# A minibinder against a Planctomycetales acyl-CoA thioesterase

The target was a YbgC/FadM family acyl-CoA thioesterase from Planctomycetales: MIYQHQIEIRVRYSETDAMGRLHHANFLNYFELGRTEQLRSLGQTYRQFEAAGLLLVVTKISVAYHRGARYDDLLQLITMTTRTTLARIDHQYALLRDNELIATANSTLACVDRQGNPQRLPEWLTIRES

The starting design was a 70-residue minibinder: MKKILYYAMLAEKDGVKIMIIQLTEKKFVMIDSEVEGDYKTLNLNAEQMLKYLKKNGIKIKKIFNFLQLQ

Here is the predicted structure of the unmutated complex.
Amino acid sequence: MIYQHQIEIRVRYSETDAMGRLHHANFLNYFELGRTEQLRSLGQTYRQFEAAGLLLVVTKISVAYHRGARYDDLLQLITMTTRTTLARIDHQYALLRDNELIATANSTLACVDRQGNPQRLPEWLTIRES
Amino acid sequence: MKKILYYAMLAEKDGVKIMIIQLTEKKFVMIDSEVEGDYKTLNLNAEQMLKYLKKNGIKIKKIFNFLQLQ
């Protein structure tokens, strides 16, 4: 079971504002990519999760912006699963450029069915004692 | 391009989750989940960092490695 995953992200021109800085909203898209690829690293996809009748929906996310990023910067995103409960999963994120911290974040997602009713997380997605 | 294996840790102090990331051979950041926007930079090597965590009552819950590009 993998509790941590890293990806590389190249900042695209379309993701920047008129000042050439990565727009604050696109950080959220990066964090989503991070947890999506973390799930893929476990041998599953979000599409497969949904085909099983389950959805992960964001209930809370907070972001701290420490430094700006610009077009063509190469960033590293570290995504950690920090906590699971019966129906919820918490992540922490660190976005780096070289040896600098660009942004940090945390999120809570809820496992629900297509009607929005709470559902149990699959056991393979839960944090287990090593 | 050379990748270097650095530490990433999930730790805890007094019920508060702390994400710890090694940025260089002699630099770590600690990110407290309860204090938004705050992080602490420590200019320590890995051995010194482990001593620091022990002395400050910070319990390591899980250690990961990650590959940093150089």
């Amino acid at each position: 079971m993998i509790y941590q995953h890293q990806i590389e992200i190249r900042v695209r021109y379309s993701e920047t504002d008129a000042m050439g800085r990565l727009h604050h909203a696109n950080f959220l898209n990066y964090f989503e990519l991070g947890r999506t690829e973390q799930l893929r690293s476990l041998g599953q996809t979000y599409r497969q999760f949904e085909a099983a009748g389950l959805l992960l929906v964001v209930t809370k996310i907070s972001v701290a912006y420490h430094r700006g990023a610009r077009y063509d910067d190469l960033l590293q995103l570290i995504t950690m699963t920090t906590r699971t409960t019966l129906a919820r999963i918490d992540h922490q994120y660190a976005l780096l450029r070289d040896n600098e911290l660009i942004a940090t974040a945390n999120s809570t997602l809820a496992c629900v069915d297509r009607q929005g009713n709470p559902q149990r997380l699959p056991e393979w997605l839960t944090i287990r004692e090593s | 391009m050379k990748k270097i294996l650095y530490y990433a840790m999930l730790a805890e102090k007094d019920g508060v989750k702390i994400m710890i990331i090694q940025l260089t051979e002699k630099k770590f950041v600690m990110i407290d989940s309860e204090v938004e926007g705050d992080y602490k930079t420590l200019n320590l090597n890995a051995e010194q960092m482990l001593k620091y965590l022990k002395k400050n009552g910070i319990k390591i819950k899980k250690i990961f490695n990650f590959l940093q590009l150089q």

The site lay mostly on target strands, where nonpolar I78, M80, A94, L96 and L101 sat among polar residues such as Q6, T82 and Q92. Target loops contributed I2, H66, R67, D98 and N99. All structures and binding effects described here were computed, not measured. Each mutant was built on and compared with the baseline, the best design up to that point, and every mutation was in the binder.

## 1. M19A and K62Y

The predicted outcome of M19A with K62Y was a loss of binding. Binder M19, on strand 2, had lain across target I78, M80, Q92, Y93 and A94, whereas alanine reached only Q92. Position 62 exchanged target Y3 for I2, and binder K17 came near the like-charged target R83. Uncovering the nonpolar patch was a plausible cost, although M19A was not tested alone.

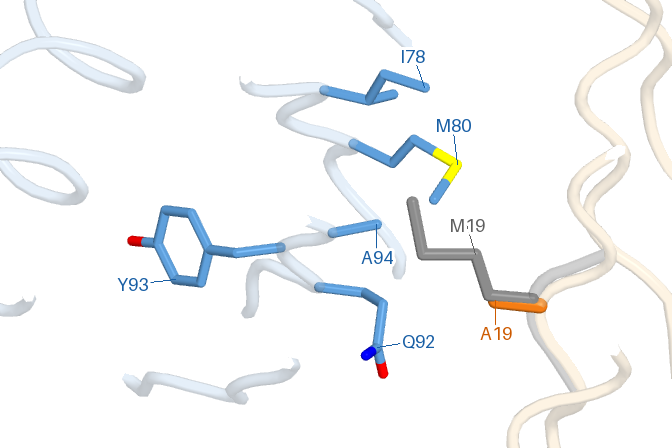
M19A is shown against target I78, M80, Q92, Y93 and A94, with the old side chain gray, the new one orange and the target residues blue. Throughout, dashed lines are the polar contacts of just the one model drawn; the text goes by what most predictions agree on, which may be fewer bonds.

## 2. F64L and L69I

Introducing F64L and L69I lowered the predicted affinity. On binder strand 5, F64 had rested against target Y3, Q4 and M80, and L69 against target E8. The mutant could not be placed reliably, so its contacts were unknown. Leucine may have covered too little of the surface occupied by the aromatic ring.

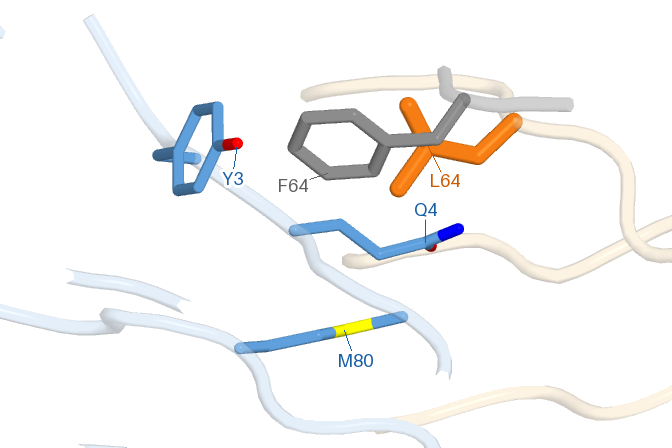
F64L is shown beside target Y3, Q4 and M80.

## 3. M19G and Y39K

M19G with Y39K was predicted to impair binding severely, and no dependable bound arrangement emerged. Glycine removed the side chain that had covered the patch around target M80 and A94. Binder Y39, on strand 4, had contacted target H66 and L101 and hydrogen-bonded to R67. Lysine would put a positive charge near that arginine, perhaps compounding the damage.

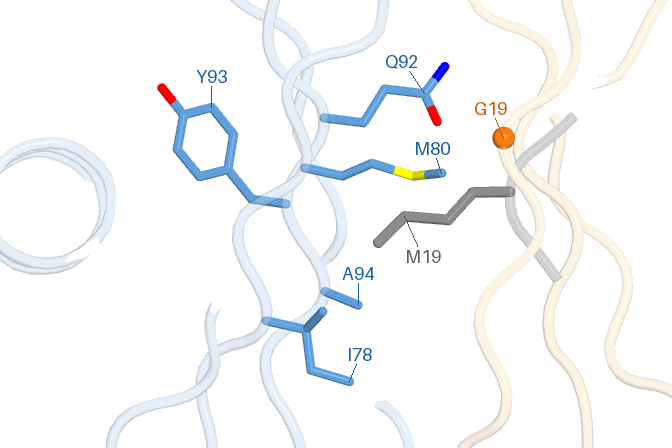
M19G is shown with target I78, M80, Q92, Y93 and A94.

## 4. L10E and Y39Q

The L10E, Y39Q mutant was modelled as binding far less strongly than the baseline, which remained the starting design. Its position on the target was uncertain. Glutamate brought charge to strand 1, where leucine had met target T82. Glutamine could still form hydrogen bonds but lacked the ring that had lain against target H66 and L101. Either change could have been responsible.

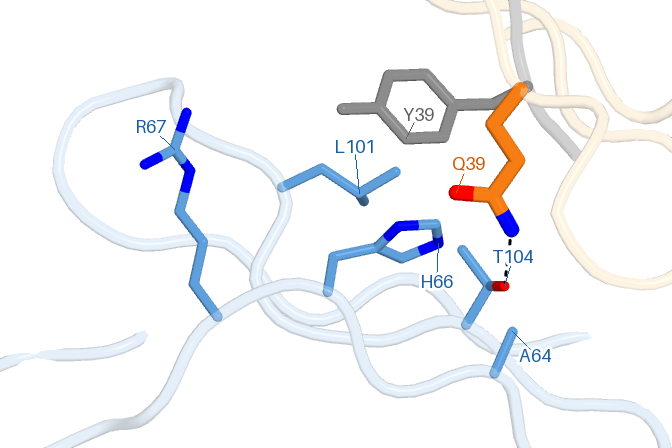
Y39Q is shown among target A64, H66, R67, L101 and T104.

## 5. V35H and L67V

V35H with L67V brought a predicted gain in binding, and this mutant became the baseline. Loop position 35 made no persistent target contact before or after. Position 67 kept its backbone hydrogen bonds to target Q6 and Q76. Elsewhere, binder I21 gained contact with target A94, and binder E36 gained a backbone hydrogen bond to target T104. Valine favors strand geometry and may have steadied strand 5.

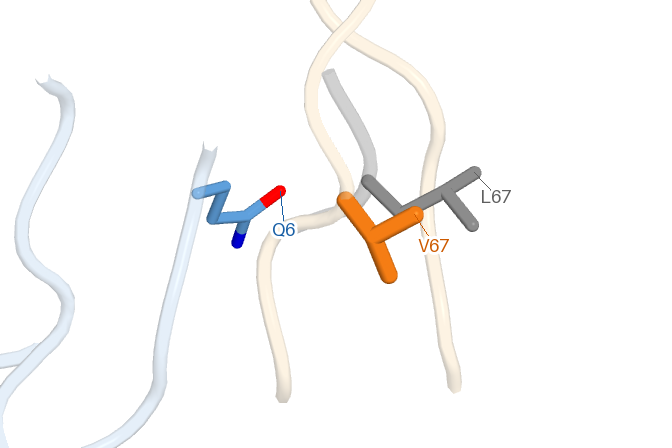
L67V is shown next to target Q6.

## 6. Y6R and Q68N

Introducing Y6R and Q68N raised the computed affinity, and both were carried forward. Neither residue at binder position 6, on strand 1, engaged the target consistently. The shorter amide at position 68 preserved the hydrogen bond to the backbone of target D98. The contacts did not explain the gain.

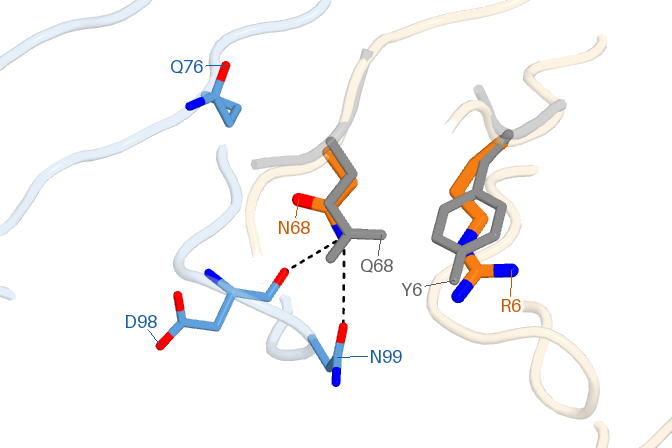
Q68N and Y6R are shown with target Q76, D98 and N99.

## 7. K17R and F66K

K17R with F66K was expected to impair binding. Binder F66, on strand 5, had spanned target Q6, I78 and L96; lysine retained only I78 and probably suited this largely nonpolar surface poorly. Hydrogen bonds from binder V67 to target Q6 and from binder N68 to target D98 also disappeared. On strand 2, R17 kept the contact with target T82 but also met the positively charged R83.

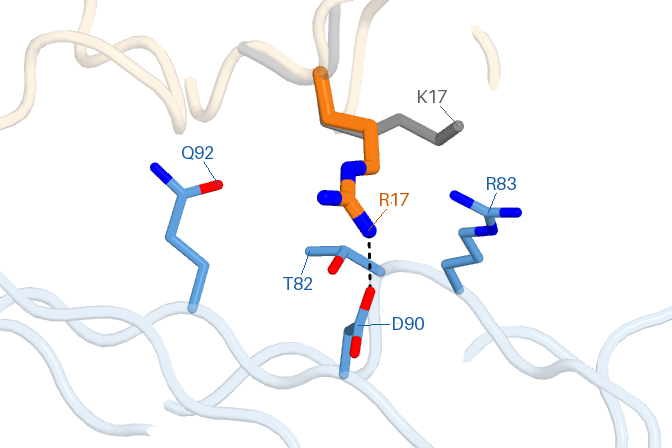
K17R is shown near target T82, R83, D90 and Q92.

## 8. T24N and I31A

The T24N, I31A mutant was predicted to bind less strongly than the baseline. Binder T24 had rested on target N99, which asparagine only grazed. On strand 3, I31 had covered target L101 and T104, while alanine merely brushed H66 and L101. The binder shifted, and its M19 left target Q92 and Y93 for T104. The original side chains may have helped to seat it.

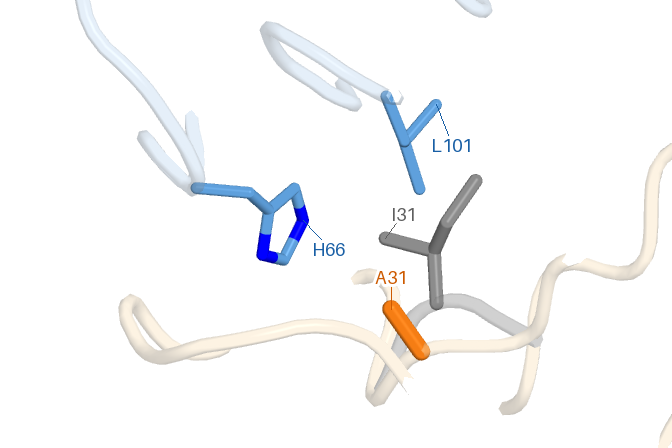
I31A is shown with target H66 and L101, the old binder overlaid on the new pose.

## 9. M19I and L23S

The computed outcome of M19I with L23S was a large loss of binding, with no trustworthy placement of the binder. M19 had contacted target M80, Q92, Y93 and A94, and L23 had contacted target L96 and N99. A shorter, branched residue at one position and a small polar one at the other probably disrupted the nonpolar face of strand 2.

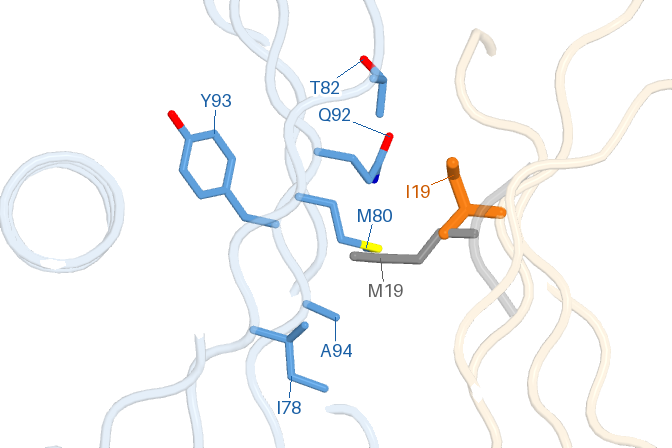
M19I is shown against target I78, M80, T82, Q92, Y93 and A94.

## 10. L10I and Q70H

Introducing L10I and Q70H sharply lowered the predicted affinity. Position 10 kept target I2 but exchanged T82 for M80. At the binder's C-terminus, Q70 had hydrogen-bonded to target N99, whereas histidine only skimmed D98 and N99. Losing that bond or the T82 contact may have mattered, but the two effects could not be separated.

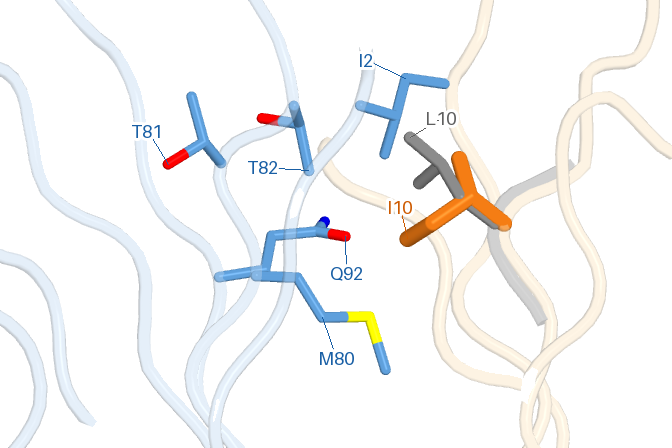
L10I is shown among target I2, M80, T82 and Q92.

## 11. L10H and K61L

L10H with K61L made essentially no difference to predicted binding, and neither was kept. Histidine retained target I2 and T82 and added M80. Leucine at position 61 settled against target I2, which lysine had scarcely reached. Binder K62 gained a hydrogen bond to target Q4, but binder I21 lost target A94, and binder F64 traded target I2 for I78. Gains and losses may have cancelled.

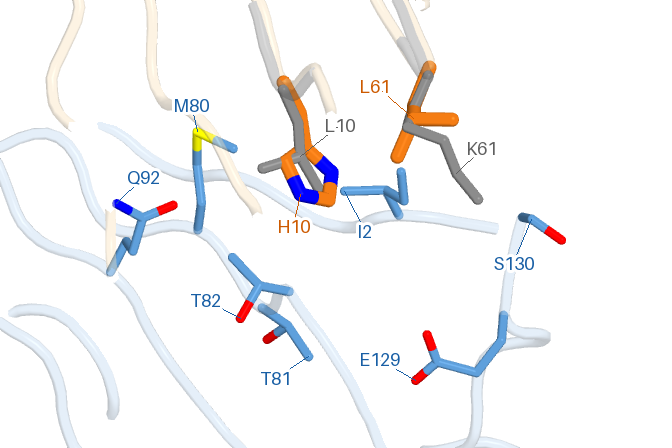
L10H and K61L are shown with target I2, M80, T82 and E129.

## 12. K17R and L69V

The K17R, L69V mutant was modelled as binding more strongly than the baseline and replaced it. Position 17 left target T82, lay against R83 and formed a salt bridge with D90. Position 69 moved from target L74 to Q76. The charge pair offered a plausible explanation, although valine may also have helped. The same arginine had made no such bridge in mutant 7, so its value probably depended on context.

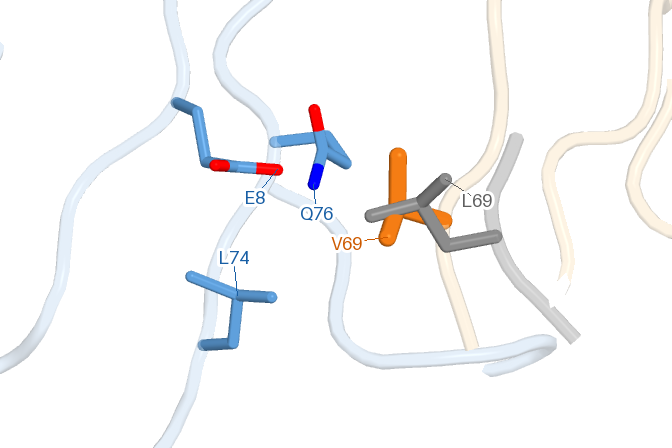
L69V is shown beside target E8, L74 and Q76.

## 13. S33T and N65D

The result of S33T with N65D was a predicted loss of binding. Loop position 33 kept its backbone hydrogen bond to target N106 and added contact with Q92. Position 65 remained at the fringe of target Q4, now carrying a negative charge. These contacts gave no clear reason for the decline.

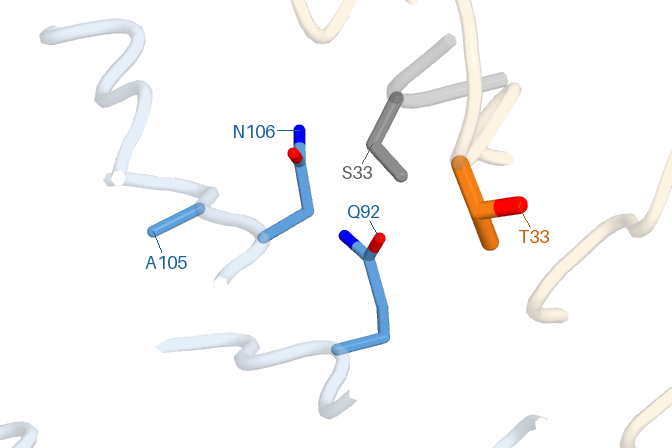
S33T is shown with target Q92, A105 and N106.

## 14. L5E and K62M

Introducing L5E and K62M left the computed affinity about the same, and the baseline stood. Position 5 had no lasting target contact in either form. Methionine at position 62 kept target I2 and extended to Q4 and M80, while binder F64 exchanged target I2 for I78. The packing may have been redistributed more than improved.

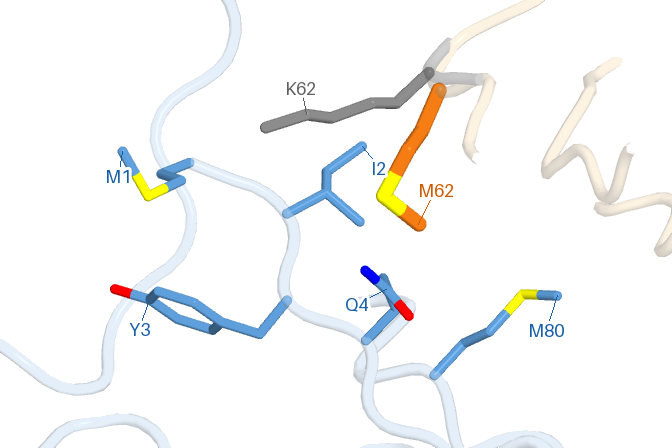
K62M is shown against target M1, I2, Y3, Q4 and M80.

## 15. G37N and F66V

G37N with F66V was predicted to impair binding. Glycine at position 37, on strand 4, had hardly engaged the target, whereas asparagine formed hydrogen bonds with target S62, T104 and N106. Valine at position 66, however, kept target I78 and lost Q6 and L96, as lysine had. The bond from binder N68 to target D98 again vanished. Loss of the ring probably outweighed the new polar contacts.

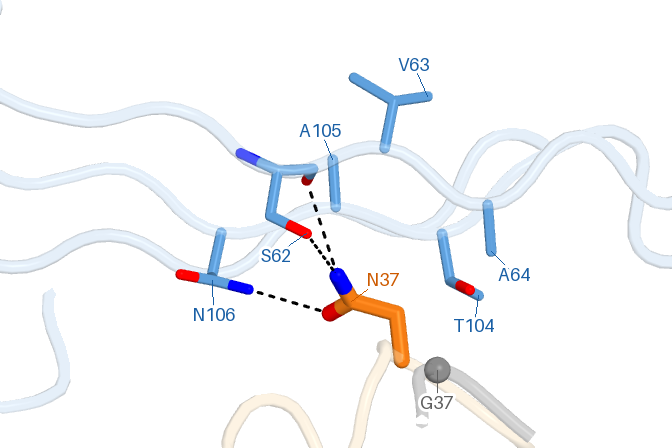
G37N is shown among target S62, T104, A105 and N106.

## 16. L23I and F64M

The L23I, F64M mutant was expected to bind less strongly than the baseline. Isoleucine kept target N99 but lost L96, as did the neighboring binder I21 lose its own L96 contact. Methionine held target Q4 and M80 but gave up I2 and Y3. Binder N65 gained a backbone hydrogen bond to target Q4, apparently too little to compensate. Both replacements were nonpolar, which suggested that shape also mattered.

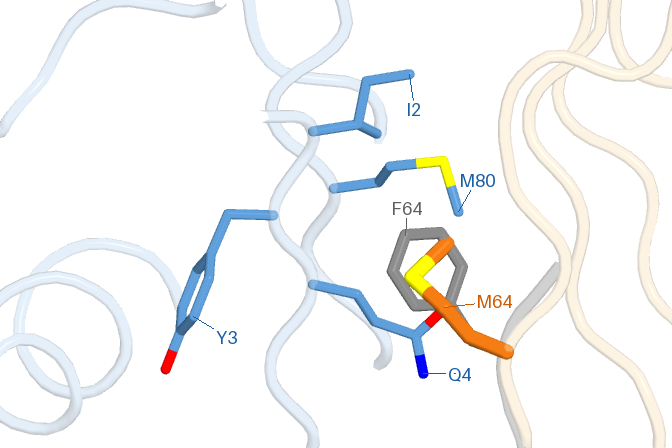
F64M is shown with target I2, Y3, Q4 and M80.

## The final design and the target's preferences

The best design was mutant 12, which carried Y6R, K17R, V35H, L67V, Q68N and L69V. Its interface was modelled with confidence, and its predicted binding was far better than that of the starting design.

Its sequence was: MKKILRYAMLAEKDGVRIMIIQLTEKKFVMIDSEHEGDYKTLNLNAEQMLKYLKKNGIKIKKIFNFVNVQ

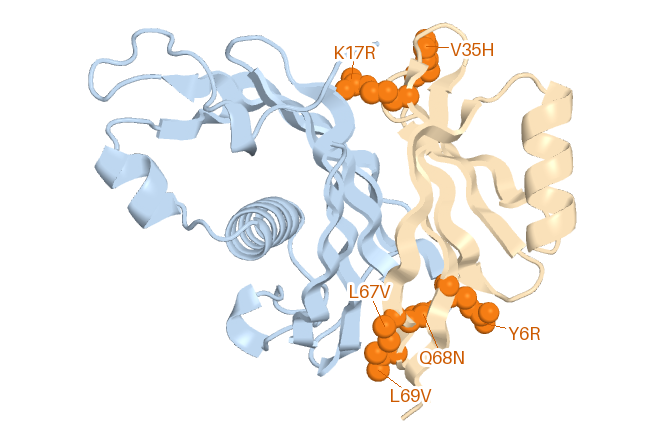
The final complex is shown with the target pale blue, the binder pale orange and the side chains that differ from the start as orange spheres.

The predictions favored a broad nonpolar binder face laid across the target's strands. Flexible M19 covered target M80 and A94, I21 met target I78, A94 and L96, L23 met target L96, and I31 met target L101. Aromatic rings completed this face: Y39 at target H66 and R67, F64 at target Y3 and M80, and F66 at target Q6, I78 and L96. Binder position 10 accommodated leucine or histidine, both of which reached target I2 and T82.

At the margins, the predictions favored valines at binder positions 67 and 69, amides at 68 and 70 for hydrogen bonds to target D98 and N99, and arginine at 17 when it paired with target D90. They disfavored mutants that shortened or reshaped the central nonpolar side chains, replaced those rings, or brought charge onto that face, and extra peripheral contacts were no guarantee of a gain. Because the mutations came in pairs, each preference at a single position remained an inference.